# Tuning a minibinder against a DUF1569 protein

The target is a DUF1569 domain-containing protein from Mucilaginibacter.

Target sequence: MLAVDVTDIDGVQQWLKKLTPVSLPLWGNMTAQQMVEHMINEVQYTNGVKTPIDIGLPPDFKEQKKLWVYTDEPIPRNVVLGQLPDKYTYPNLETAKWQLLVEIENFHQHHNVNPGIEILHGGFGMMTYNEWIKWHNKHFTHHFKQFGLIE

Starting binder: MSTVPFPRAEVRRYLRAAGKKLLKIREERGSTDTVEVDEDLIDELIDKHGGNPLLAPMDLAQIVLPDVDPFL

Every structure and outcome here is computed rather than measured.

## 1. A18V and L72V

In the reference, the best design so far, Ala18 touches target Ile55. Binder Leu72 rests on target Ile75 and Trp135, and its backbone hydrogen-bonds to target His143. Is predicted binding worse after A18V and L72V?

Yes, it is worse. Val18 keeps its partner, but Val72 moves to target Val79 and Leu81. Losing the leucine's anchorage may be the cost.

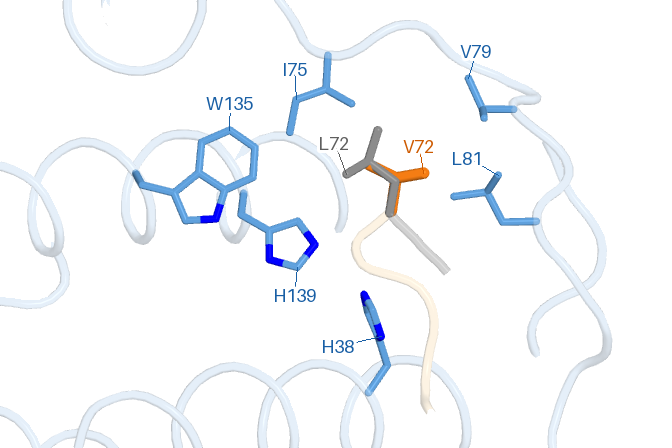
L72V near target Ile75, Val79, Leu81 and Trp135, with the old side chain gray, the new orange and target residues blue. Here and below, any dashes link polar atoms that lie close in one sampled model; some don't hold up in repeat predictions, and the text doesn't count them.

## 2. P70E and L72A

Binder Pro70 lies against target Leu81 and Gly82, near the Leu72 anchor. Do P70E and L72A help or hinder predicted binding, or neither?

They hinder it. Both new residues only graze the target, and binder Phe71 loses its packing. Alanine is probably too small to replace leucine, and target Glu42 may repel the glutamate.

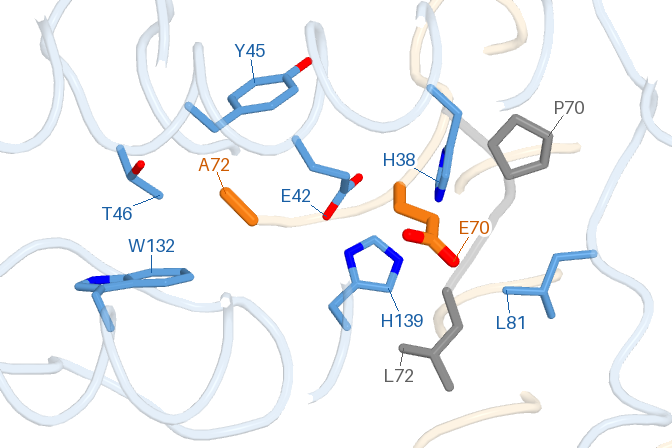
L72A and P70E near target His38, Glu42 and Tyr45, with the old binder laid onto the new pose.

## 3. A18R and L55I

Binder Ala18 meets target Ile55, and binder Leu55 meets target Val79. Is the A18R, L55I mutant predicted to be a poorer binder?

Yes, far poorer. No reliable pose emerges, so contacts cannot explain it. A bulky charge or a β-branched helix residue could be responsible.

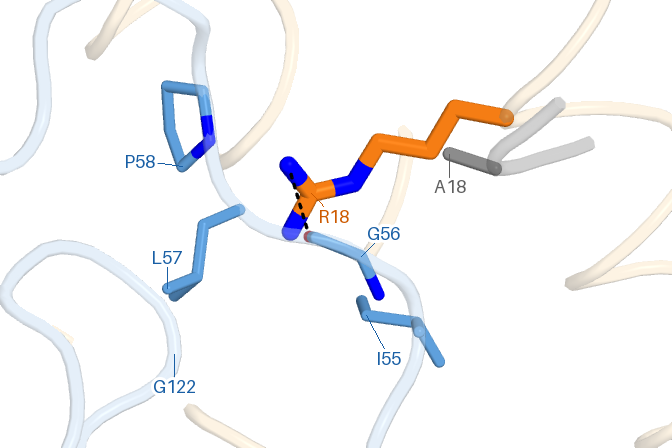
A18R near target Ile55, Gly56 and Leu57.

## 4. L54W and P70E

Binder Leu54 touches target Gly123, and binder Pro70 touches target Leu81 and Gly82. Does modelled binding worsen with L54W and P70E?

Yes, it does. Trp54 reaches target Gln64, Trp68 and Phe124, while Glu70 shifts to target Tyr45. Binder Phe71 again comes loose, suggesting that P70E unsettles the tail.

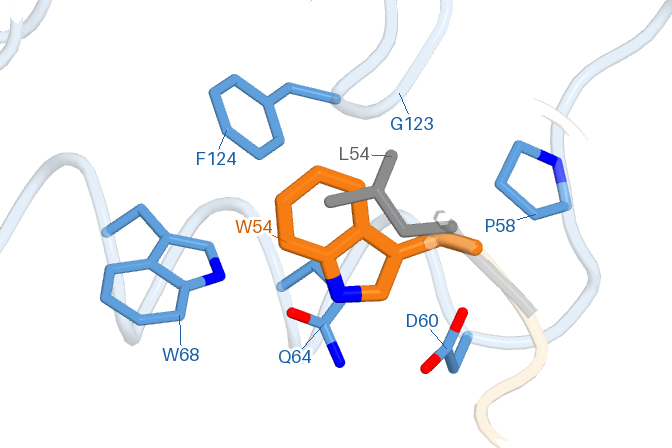
L54W among target Gln64, Trp68, Gly123 and Phe124.

## 5. K21R and L72K

Binder Lys21 leans on target Ile55, while binder Leu72 holds target Ile75 and Trp135. What is your verdict on K21R and L72K: help, hindrance or neither?

A predicted hindrance. Arg21 retains its contact, but Lys72 moves to target Glu42, with a backbone hydrogen bond to target Trp135. Binder Asp69 releases target His38. A charge probably suits the leucine's hydrophobic site badly.

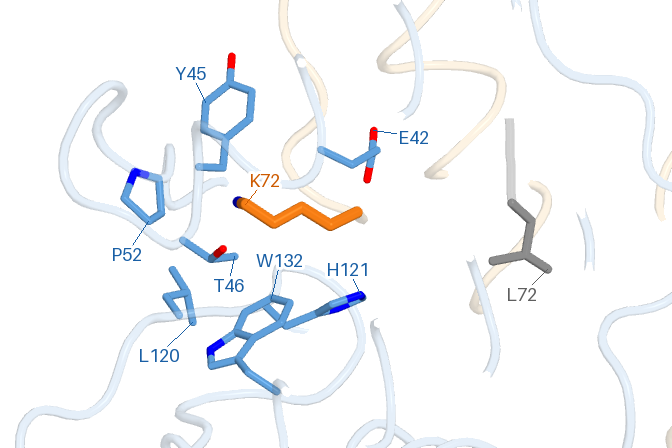
L72K near target Glu42, Tyr45 and His121, with the old binder laid onto the new pose.

## 6. K21E and P53K

Binder Lys21 contacts target Ile55, and binder Pro53 contacts target Asp60. Is the K21E, P53K mutant expected to bind more poorly?

Yes, more poorly. Both positions keep their partners, so the cause is unclear. Lysine forms no salt bridge with target Asp60 and gives up proline's rigidity.

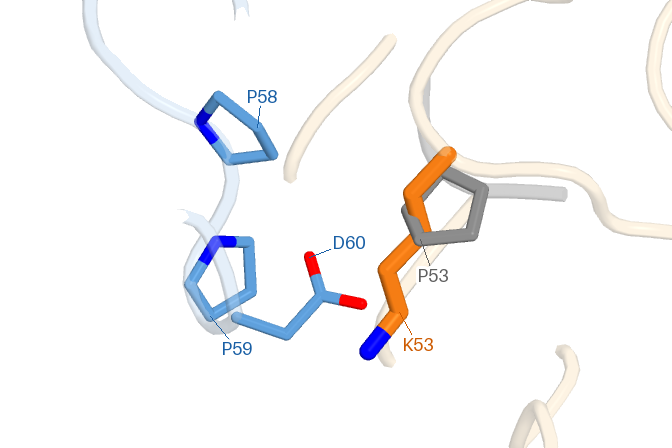
P53K beside target Pro58, Pro59 and Asp60.

## 7. K21E and D59F

Binder Lys21 sits on target Ile55, and binder Asp59 on target Leu81. Is predicted binding worse after K21E and D59F?

No, it is about the same. Both contacts persist, though binder Leu55 leaves target Val79. K21E appears tolerable, which casts suspicion on P53K in the previous mutant, unless Phe59 compensates here.

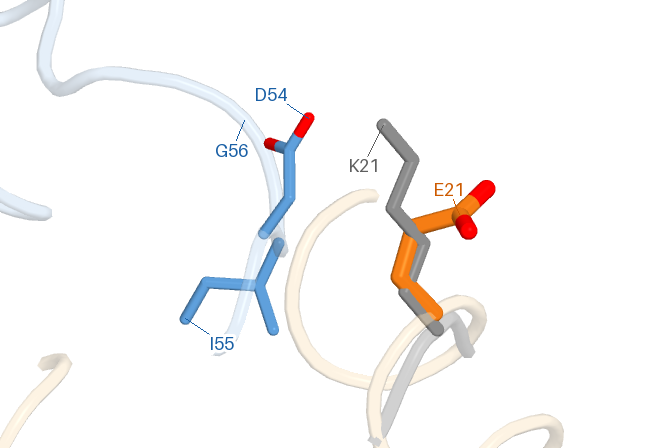
K21E beside target Asp54, Ile55 and Gly56.

## 8. S2K and F71M

Binder Ser2 has no steady partner, whereas binder Phe71 touches target Met30, Gln83 and Leu84. Do S2K and F71M help or hinder?

Neither, in the prediction. Lys2 touches target Leu67 and forms a salt bridge with target Glu73, while Met71 merely brushes target Glu42. Gain and loss may cancel.

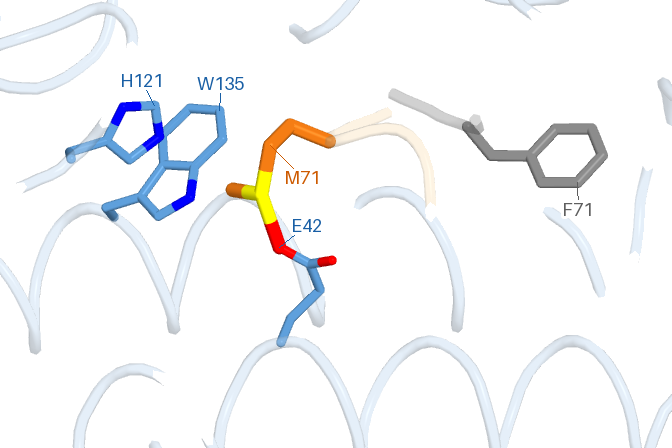
F71M near target Glu42, His121 and Trp135, with the old binder laid onto the new pose.

## 9. Y14F and A18H

Binder Tyr14 covers target Gly56 through Pro59 and hydrogen-bonds to the Gly56 backbone. Binder Ala18 touches target Ile55. Is the Y14F, A18H mutant a poorer binder?

Yes, it is predicted to be. Phe14 lacks the hydroxyl for that bond, and although His18 bonds to the target's Ile55 backbone, the pose shifts. Either substitution could be disturbing the fit.

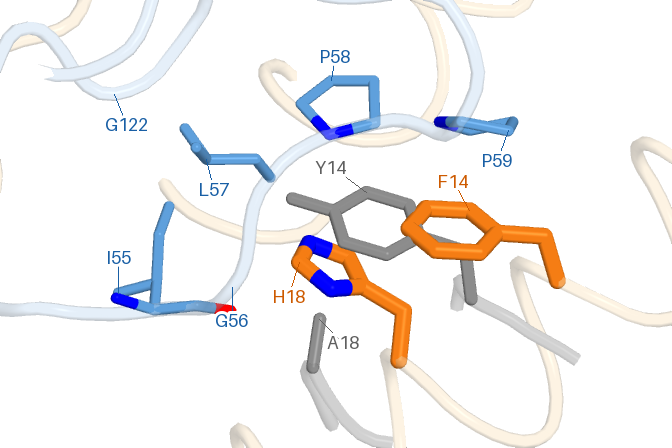
Y14F and A18H along target Ile55 through Pro59.

## 10. S2Y and P53N

Binder Ser2 lacks a steady contact, and binder Pro53 meets target Asp60. Does computed binding worsen with S2Y and P53N?

No, it stays about level. Tyr2 finds target Leu67, and Asn53 touches target Pro58 and Asp60. Proline thus seems replaceable, at least by a small polar residue. The starting design remains the reference.

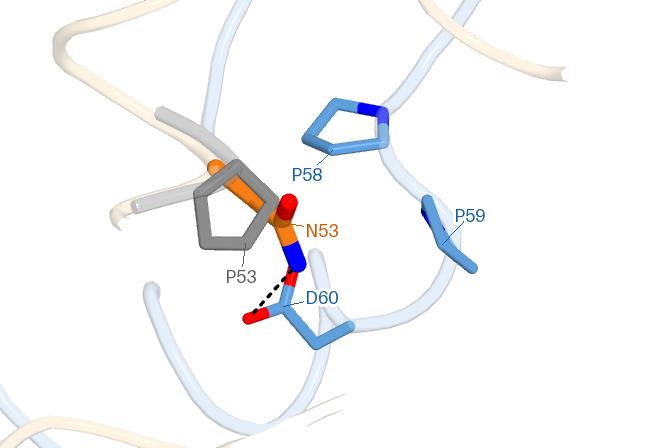
P53N beside target Pro58, Pro59 and Asp60.

## 11. P57M and V68Q

Binder Pro57, in the third helix, grazes target Ile55, and binder Val68, in the tail, grazes target Ile53. Are P57M and V68Q a help, a hindrance or neither?

A predicted help, and this mutant becomes the reference. Met57 settles on target Ile55 and Pro58, while Gln68 packs against target Ile53 and hydrogen-bonds to target Tyr45. Binder Lys48 and Asp59 gain bonds to the target backbone. Longer side chains plausibly close gaps, though neither can take sole credit.

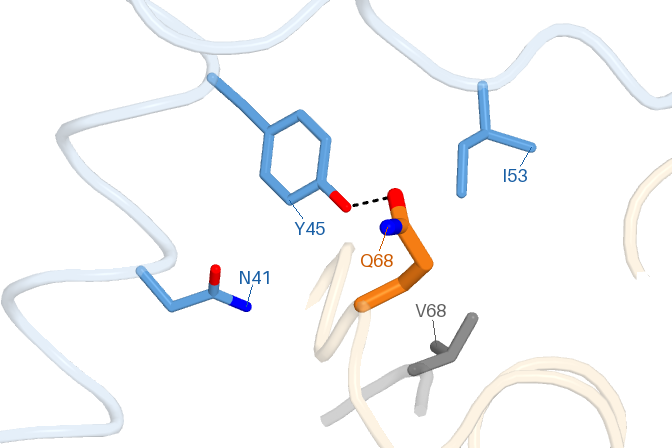
V68Q near target Asn41, Tyr45 and Ile53.

## 12. T3R and P70Q

Binder Thr3 has no steady contact, and binder Pro70 now rests on target Tyr45. Is the T3R, P70Q mutant predicted to bind more poorly?

No, it binds better and is the new reference. Arg3 remains unengaged, while Gln70 touches target Tyr45 and Pro52. Unlike glutamate, glutamine brings no charge near target Glu42, which may explain the contrast, though the surrounding substitutions also differ.

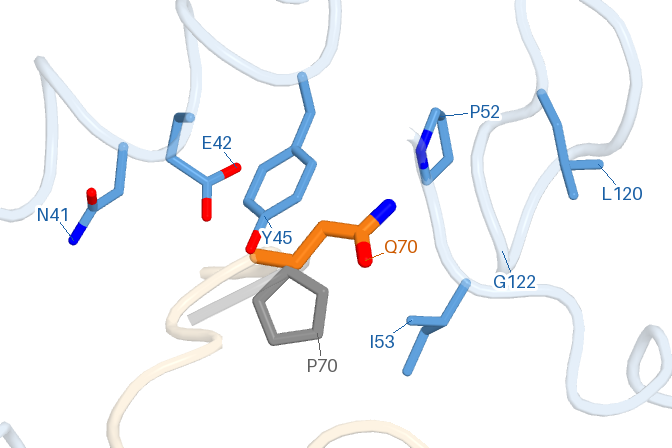
P70Q near target Glu42, Tyr45 and Pro52.

## 13. I25L and D67E

Binder Ile25 contacts target Ile53, and binder Asp67 skims target Pro85. Is modelled binding worse after I25L and D67E?

No, it is better, and both carry forward. Leu25 only brushes target Ile53 and Ile55, and Glu67 target Asn41. The benefit may be indirect: binder Asp69 gains a backbone bond to target His38 and binder Gln70 reaches target Glu42, although binder Gln68 releases target Tyr45.

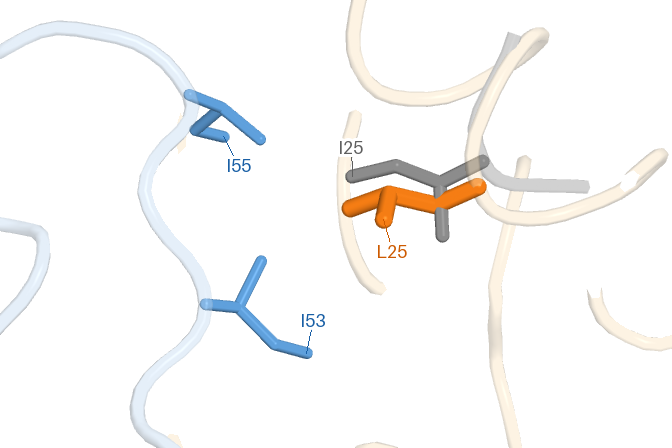
I25L beside target Ile53 and Ile55.

## 14. F6Y and P53L

Binder Phe6 and Pro53 both press on target Pro59 and Asp60. How would you judge F6Y and P53L: help, hindrance or neither?

A large predicted hindrance. Tyr6 keeps those partners, and Leu53 sits on target Pro58 and Pro59. Binder Tyr14 loses target Gly56 and Leu57, including its hydrogen bond, so the added bulk may displace this target loop.

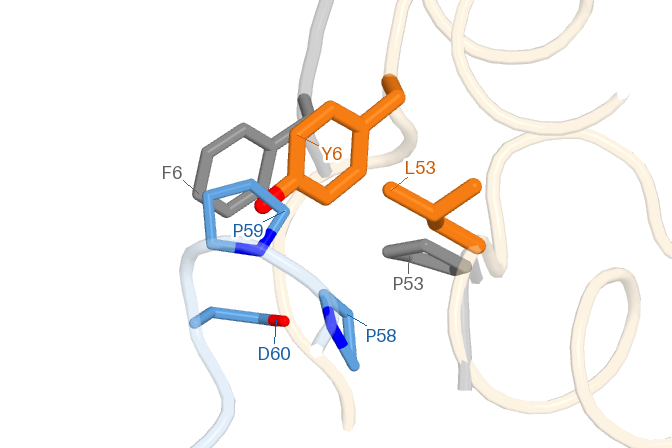
P53L and F6Y around target Pro58, Pro59 and Asp60.

## 15. E10M and F71D

Binder Glu10 grazes target Pro59. Binder Phe71 now lies on target His121, its backbone bonded to target His38. Is the E10M, F71D mutant expected to be a poorer binder?

Yes, much poorer. Met10 packs against target Pro59, but Asp71 has no steady contact, and binder Asp69 loses its bonds to target His38. Replacing a ring with an acid near target Glu42 probably dislodges the tail.

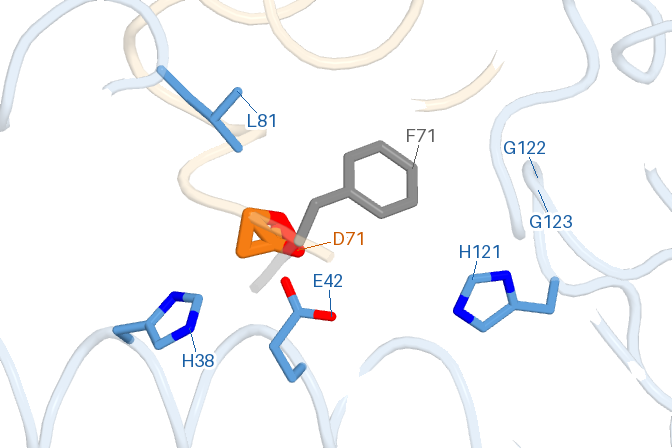
F71D near target His38, Glu42 and His121.

## 16. A18V and L25M

Binder Ala18 now barely reaches target Ile55, and binder Leu25 brushes target Ile53 and Ile55. Is predicted binding worse after A18V and L25M?

Yes, it is. Val18 and Met25 pack against target Ile55 and Ile53, respectively, and binder Gln68 regains target Tyr45. However, binder Asp69 loses its backbone bond to target His38, and binder Leu72 leaves target Leu81. Closer helix packing may come at the tail's expense.

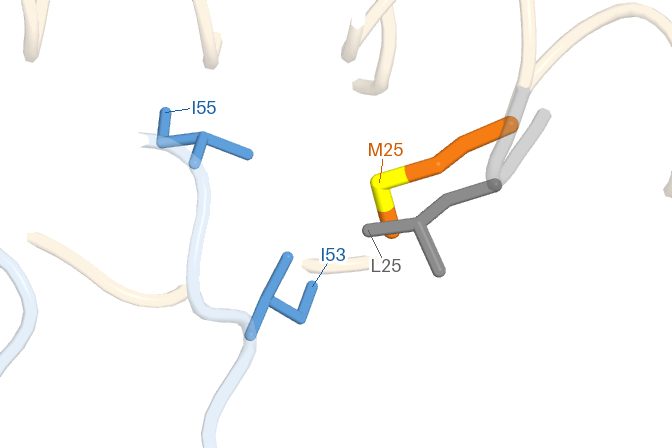
L25M beside target Ile53 and Ile55.

## What this target wants

The best design comes from mutant 13 and carries T3R, I25L, P57M, D67E, V68Q and P70Q. It is predicted to bind far better than the start, with a confidently modelled interface.

Final binder: MSRVPFPRAEVRRYLRAAGKKLLKLREERGSTDTVEVDEDLIDELIDKHGGNPLLAMMDLAQIVLPEQDQFL

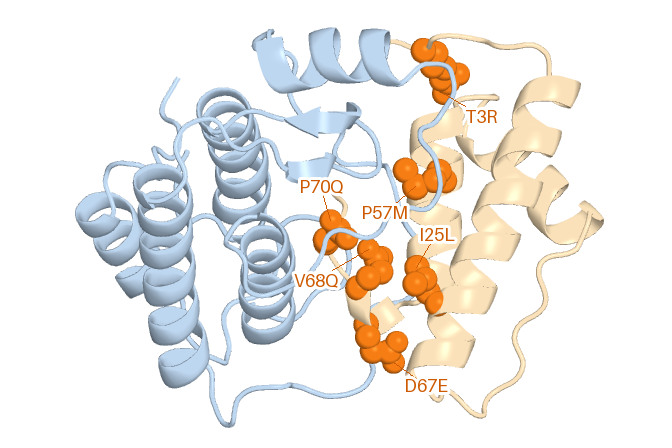
The final complex, with the target pale blue, the binder pale orange and side chains that differ from the start as orange spheres.

Along the target's Ile55 to Asp60 loop, the predictions favor binder Phe6, Tyr14 with its hydroxyl, methionine at 57 and compact residues at 18 and 53. Binder Met58, Asp59 and Gln62 cover target Leu81, the latter two also bonding to nearby backbone.

In the binder's tail, they favor Asp69 holding target His38, neutral glutamines at 68 and 70, a nonpolar residue at 71, and leucine at 72 against target Ile75 and Trp135.

They disfavor acids at binder positions 70 and 71, shorter or charged residues at 72, enlarging Ala18, and lysine or leucine at 53. Because substitutions always came in pairs, each preference is an inference.